# A nanobody against a Micromonospora nucleoside 2-deoxyribosyltransferase

The starting design was a nanobody (VHH) set against a largely helical face of a nucleoside 2-deoxyribosyltransferase from Micromonospora. All structures were predicted, and the effect of each mutation was inferred from those predictions rather than measured.

Target, possibly a single domain of the enzyme: MTTRLTITLCGSLTRAGRDLTRVHRALALAGHLVHAPTPPLPGEPTPTPEQYANLVLRHHAAIRRSDLVIAICPDGEPGDATRSEMAYAQLVGRHTRWAYDIDALLVDIAAGRLDQTEVPA

Starting nanobody: QVKLQESGGGLVQPGGSLRLSCASSVPVSSLIFMGWYRQAPGKQRELVAGIFISNIAGYADSVKGRFTISRDDAKNTVFLQMNSLTTEDTAVYYCNALRFEDDDLKMYWGQGTQVTVSS

The predicted pose of the binder on its target:
């Protein structure tokens, strides 16, 4: 029985959306509690600055409650949003992992190898 | 465009204090993030401290308890109070800001201010 973690996923919905979904589902099937970016609906207007700030605040709250924050970056070139979210995670003392090889991450999830146990002081 | 102007760097003895300032050309309350990175010679730029739109501050482990970041919305300025400085804190300190604009996040940097801790 693997230890259940609370995990926040970061990544570009436009460039990594499929991989975000793959990882999200794999983590959920492995019994983890997962927060992931909320994709816009088709035709949805661009968020206002206030609406965007609400999304950022919601995501940061999820990071503060997480054991691990994973950035999904299959193209190896994270955008500024992902960099900012990972910087936030580091500043608030959460464990972080950058995932460039998504298939390898999926193998680790299935094998229970995300159970890295050091809790920030 | 966001313009960031740093000030307050200089030479200080170990154990001393410095206060860095970063003035923003836009309201700091409208920024997703504003904070400080540093880069020592031959090293990668590293995150030091930041304050987010929620007004929650965060710190790298190496500076926790010694550095304090604060925000003055009336002056559009972020401050980094650096206490109990050691030679390991010697670096160029860069102000950094993140703003949502034109459907994307844009990152802005100051020109940097030198902090030298030397006996």

Residues are numbered sequentially along each chain, without an antibody numbering scheme. The nanobody's CDR1 placed I32 against target Y52 and V56, and its framework residue L47 lay on target A87 and L91. From CDR2, F52 rested on target H60, Y88 and L91, I53 on L57, and I56 on R64. From CDR3, F100 met target Y52, D103 met T46, L105 met Y52 and A81, and M107 met D80. Each trial was built on the best design so far, called the parent, and compared with it.

## Trial 1: I56->E

With I56->E in CDR2, the nanobody was predicted to bind better. The isoleucine had leaned on target R64, offering only hydrocarbon to a positively charged side chain. Glutamate formed a salt bridge with that arginine, and also hydrogen-bonded to and packed against target Y88. An acid probably suited these polar neighbours better, and the mutation was carried forward.

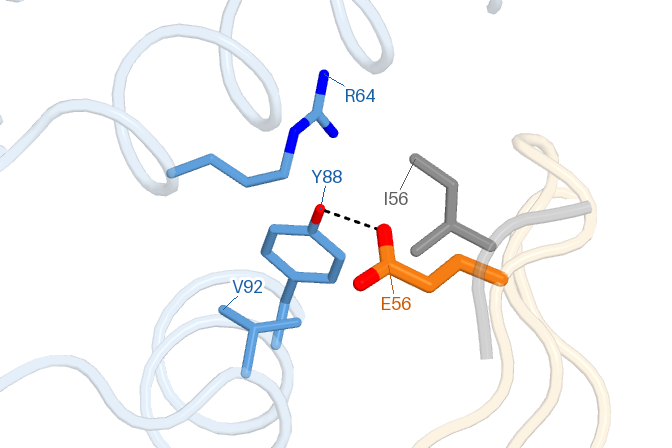
I56->E beside target R64, Y88 and V92, with the old side chain in gray, the new one in orange and the target's residues in blue. Only one of the repeated predictions is pictured each time, with dashes for its possible hydrogen bonds; the description keeps to bonds found in a majority of the models.

## Trial 2: M107->S

The CDR3 mutation M107->S also improved predicted binding. Methionine had packed against target D80, whereas serine hardly reached it. The contacts alone did not explain the gain, though a small polar group may have been an easier neighbour for a carboxylate than a long nonpolar chain. This variant became the parent.

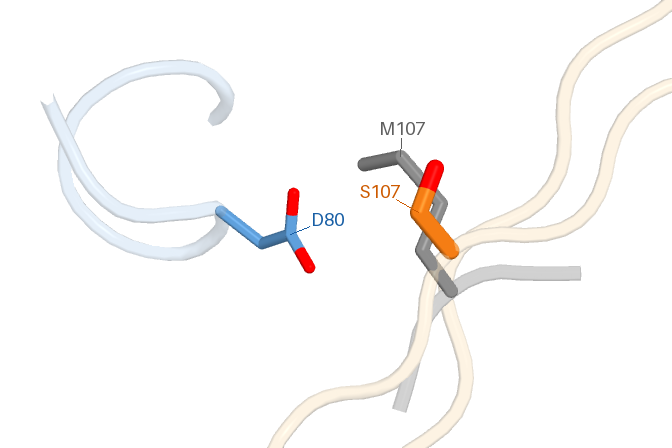
M107->S next to target D80.

## Trial 3: S54->T and F100->L

Combining S54->T in CDR2 with F100->L in CDR3 gave a design predicted to bind far worse. In the parent, S54 only grazed target L57, while F100 lay against target P47, P49 and Y52. The variant could not be placed reliably on the target. Losing a flat ring that suited proline and tyrosine was a plausible cause, but the two mutations were not separated. Both were dropped.

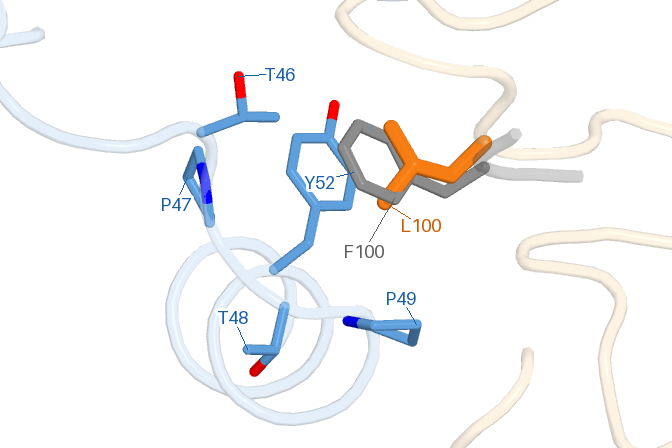
F100->L with target T46, P47, T48, P49 and Y52.

## Trial 4: L105->F

L105->F, in CDR3, was predicted to weaken binding. The parent's leucine packed on target A81, and phenylalanine extended that contact to target Y52 and V56. Meanwhile, the nanobody's I32 lost its contact with target Y52. The larger ring seemed to compete for a surface that CDR1 already covered, so leucine was retained.

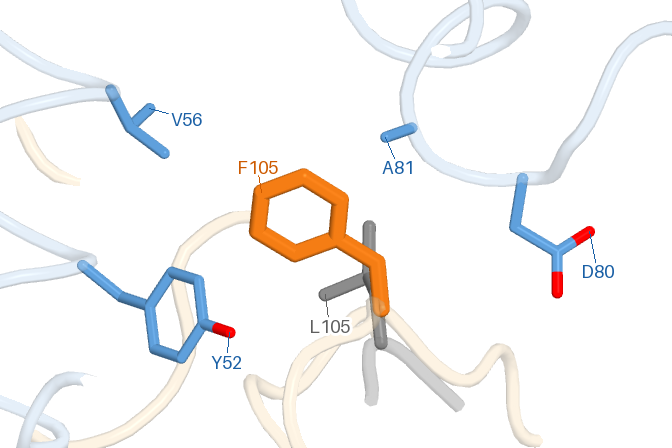
L105->F among target Y52, V56, D80 and A81.

## Trial 5: F52->D

The design carrying F52->D in CDR2 was predicted to bind worse. Phenylalanine had spanned target H60, A87, Y88 and L91, but aspartate packed only on L57, and the nanobody's E56 lost its hold on target Y88. New contacts from I32 to target A53 and from the S107 backbone to target D80 did not compensate. A short, charged side chain was probably poor cover for this largely nonpolar patch, and the parent stood.

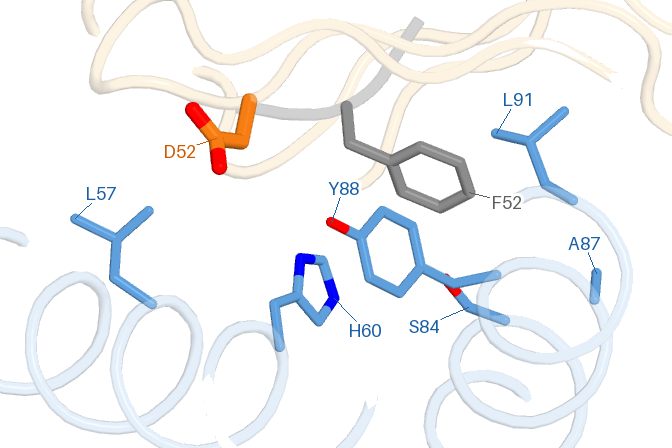
F52->D with target L57, H60, S84, A87, Y88 and L91.

## Trial 6: Y59->W

Y59->W in CDR2 left predicted binding about the same. Tyrosine and tryptophan alike merely brushed target L91, so the larger ring found little extra surface. A hydrogen bond appeared between the nanobody's S107 backbone and target D80, without evident benefit. The mutation was not kept.

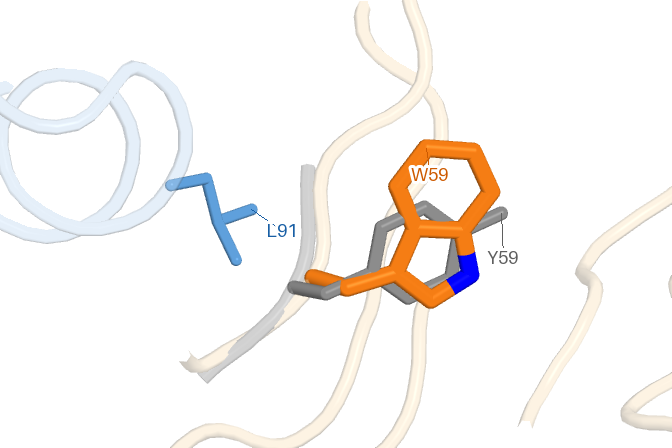
Y59->W near target L91.

## Trial 7: F100->G

On its own, F100->G made predicted binding far worse. Glycine removed the ring that had rested on target P47, P49 and Y52, and no dependable binding arrangement emerged. This single mutation implicated position 100 directly, although glycine could have loosened CDR3 as well as removing its packing. The parent was unchanged.

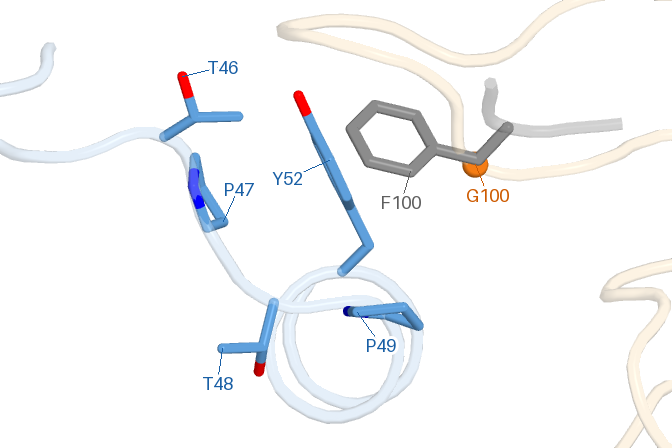
F100->G with target T46, P47, T48, P49 and Y52.

## Trial 8: E56->G and F100->M

The pair E56->G and F100->M was likewise predicted to bind far worse. It removed both the glutamate that engaged target R64 and Y88 and the ring that met target P47, P49 and Y52, leaving the placement of the nanobody uncertain. Flexible methionine may have been a poor substitute for an aromatic face, but its effect could not be separated from that of the glycine. Neither was retained.

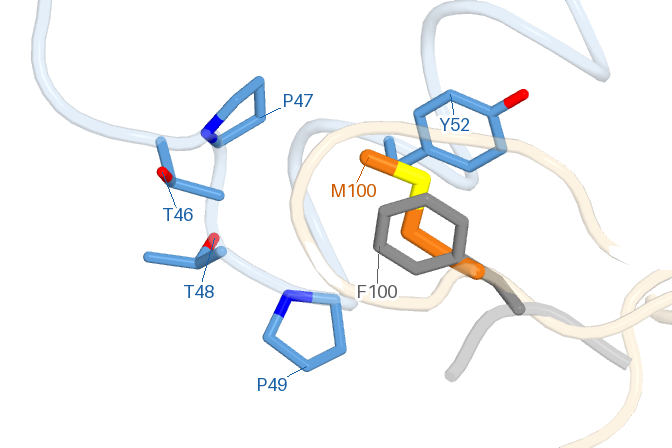
F100->M with target T46, P47, T48, P49 and Y52.

## Trial 9: S54->L

Predicted binding was essentially unchanged by S54->L in CDR2. Leucine packed against target L57, which serine had only skimmed, yet this nonpolar pairing brought no clear advantage. The position's tolerance of leucine hinted that F100->L had been the costly mutation in trial 3, although threonine was never tested alone. Serine stayed.

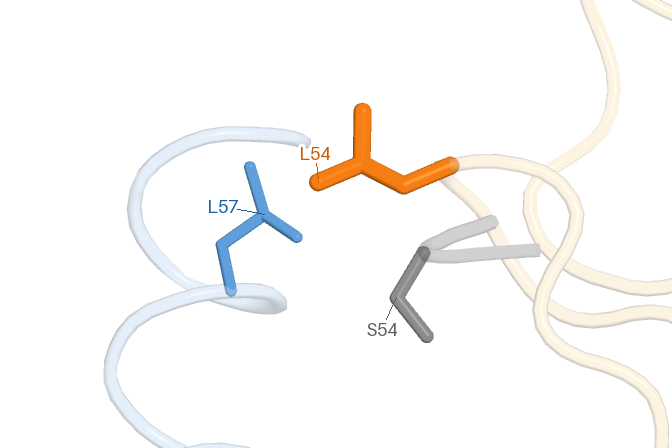
S54->L beside target L57.

## Trial 10: D103->N

With D103->N in CDR3, the nanobody was predicted to bind about as well as the parent. Aspartate and asparagine have similar shapes, and each rested against T46 in a target loop. The negative charge apparently mattered little there, and the mutation was set aside.

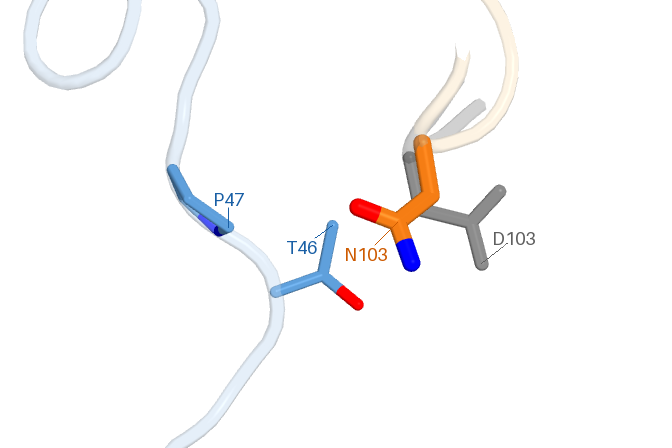
D103->N near target T46 and P47.

## Trial 11: G58->T

The CDR2 mutation G58->T was predicted to bind far worse than the parent. Glycine had made only glancing contact with target L91, and the threonine variant had no credible placement, so contacts offered little explanation. Threonine branches right beside the backbone, and that particular shape may have fitted poorly against the target helix. The mutation was discarded.

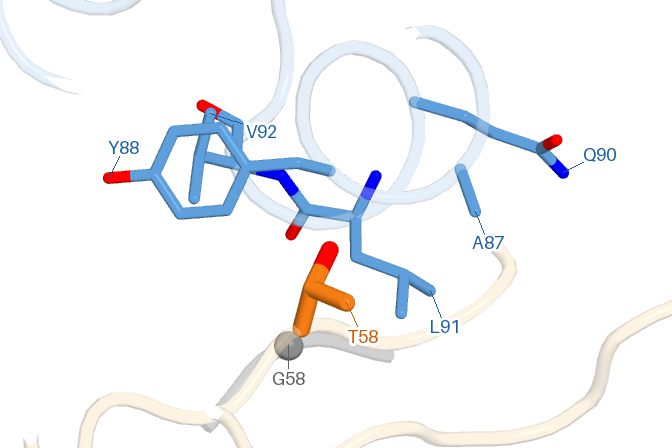
G58->T, with the variant laid onto the parent's pose, near target A87, Y88, Q90, L91 and V92.

## Trial 12: F52->Y

F52->Y in CDR2 produced a large drop in predicted binding. The parent's phenylalanine sat among target H60, A87, Y88 and L91, and with tyrosine the complex could no longer be modelled with confidence. The added hydroxyl may have lacked room or a hydrogen-bonding partner. Together with the aspartate result, this suggested a preference for a nonpolar ring, and phenylalanine remained.

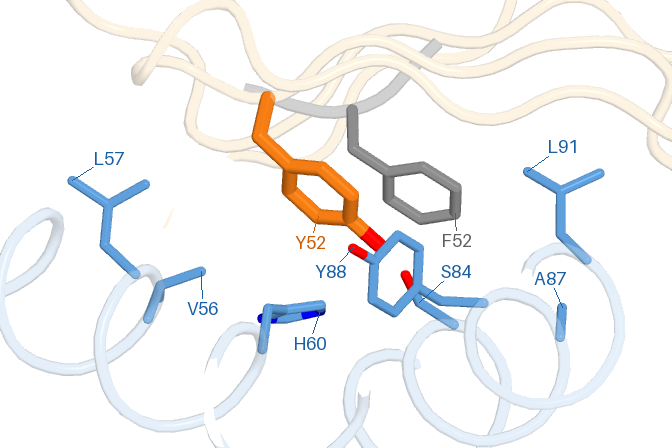
The nanobody's F52->Y with target V56, L57, H60, S84, A87, Y88 and L91.

## Trial 13: G58->D and F100->Y

Together, G58->D and F100->Y gave a design predicted to bind far better. Where glycine had scarcely met target L91, aspartate hydrogen-bonded to target Y88 and packed on Y88 and V92. Position 58 could therefore hold a side chain, perhaps because aspartate branches farther out than threonine and found a polar partner. Tyrosine at 100 kept the ring against target P49 and Y52 and added a hydrogen bond to the backbone of P47.

The surrounding interface shifted too. The nanobody's I32 gained contact with target A53 and its framework Y37 with A87, while F52 traded target L91 for L57 and I53 withdrew from A53 and L57. Neither mutation was tried alone, so the gain belonged to the pair. Both entered the new parent.

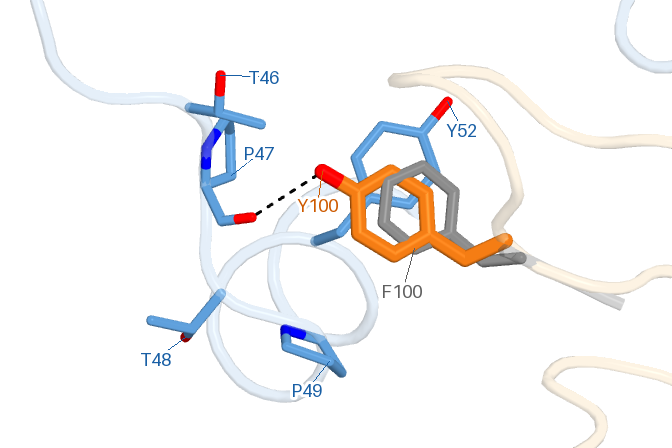
F100->Y with target T46, P47, T48, P49 and Y52.

## Trial 14: E56->D

Shortening the CDR2 acid by E56->D made little difference to predicted binding. Glutamate had formed a salt bridge with target R64, whereas aspartate held no steady contact with the target. The bridge thus seemed dispensable in this parent, where D58 had taken over the hydrogen bond to target Y88, though a nearby negative charge may still have helped. Glutamate was retained.

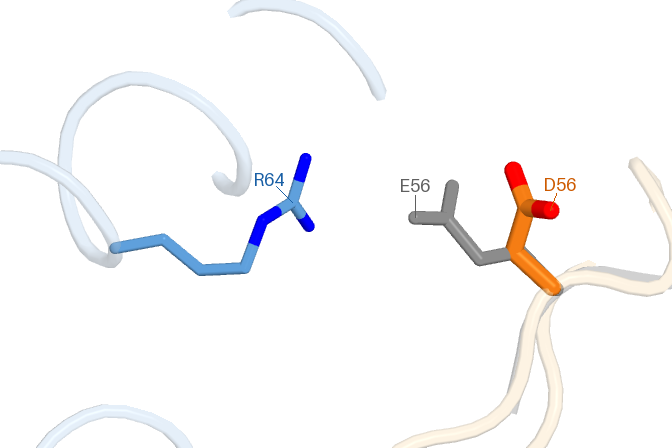
E56->D near target R64.

## Trial 15: L98->D and D104->E

The CDR3 mutations L98->D and D104->E were predicted to bind about as well as the parent. At 98, packing on target S84 became a hydrogen bond to it. At 104, aspartate had grazed target Y52 and A81, and glutamate grazed only Y52. The nanobody's L105 backbone and S107 gained hydrogen bonds to target Y52 and S84 respectively, while I32 lost target A53. The added bonds may simply have offset lost packing and the cost of shedding water. The pair was not adopted.

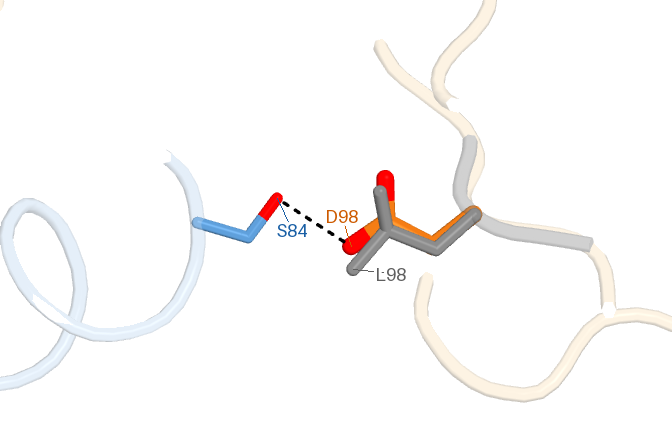
L98->D beside target S84.

## Trial 16: K106->R

K106->R in CDR3 had no appreciable effect on predicted binding. Both basic side chains stayed at the fringe of target D80, and neither formed a salt bridge with it despite the opposite charge. The parent was kept.

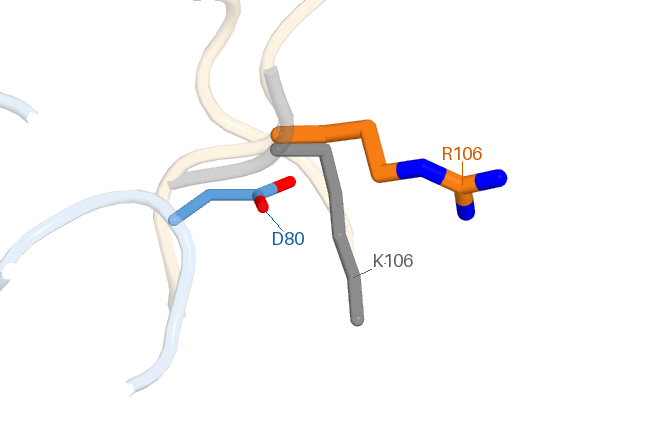
K106->R near target D80.

## The final design and what the target favors

The best design came from trial 13 and carried I56->E, G58->D, F100->Y and M107->S. It was predicted to bind far better than the start, with a confidently modelled interface.

Final nanobody: QVKLQESGGGLVQPGGSLRLSCASSVPVSSLIFMGWYRQAPGKQRELVAGIFISNEADYADSVKGRFTISRDDAKNTVFLQMNSLTTEDTAVYYCNALRYEDDDLKSYWGQGTQVTVSS

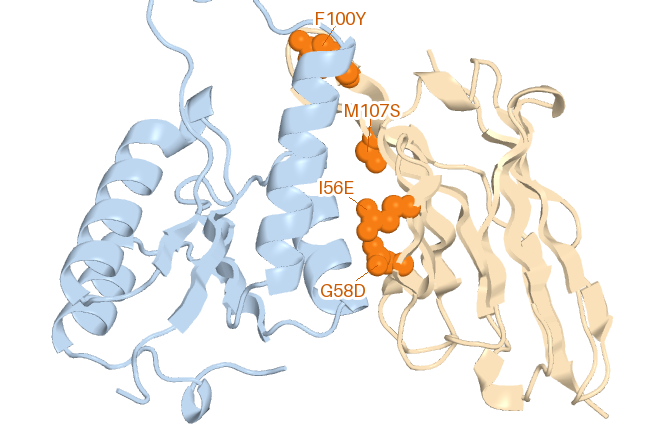
The whole final complex, with the target in pale blue, the nanobody in pale orange and the side chains that differ from the start as orange spheres.

The predictions favored an aromatic side chain at nanobody position 100, against target P49 and Y52, and phenylalanine at position 52, against target L57, H60 and Y88. The best combination paired tyrosine at 100, reaching the target's P47 backbone, with aspartate at 58, bonded to target Y88. An acid at 56 suited the neighbourhood of target R64, and serine was preferred to methionine at 107, where the final backbone hydrogen-bonded to target D80. The nanobody's I32, Y37 and L47 supplied further packing but were never varied.

The predictions argued against removing the ring at 100, placing aspartate or tyrosine at 52, putting threonine at 58, or enlarging L105 to phenylalanine. The neutral exchanges at 54, 59, 98, 103, 104 and 106 showed that a new contact did not by itself improve predicted binding. What this face favored was well-fitted rings on its nonpolar patches, with polar groups placed where the target offered them partners.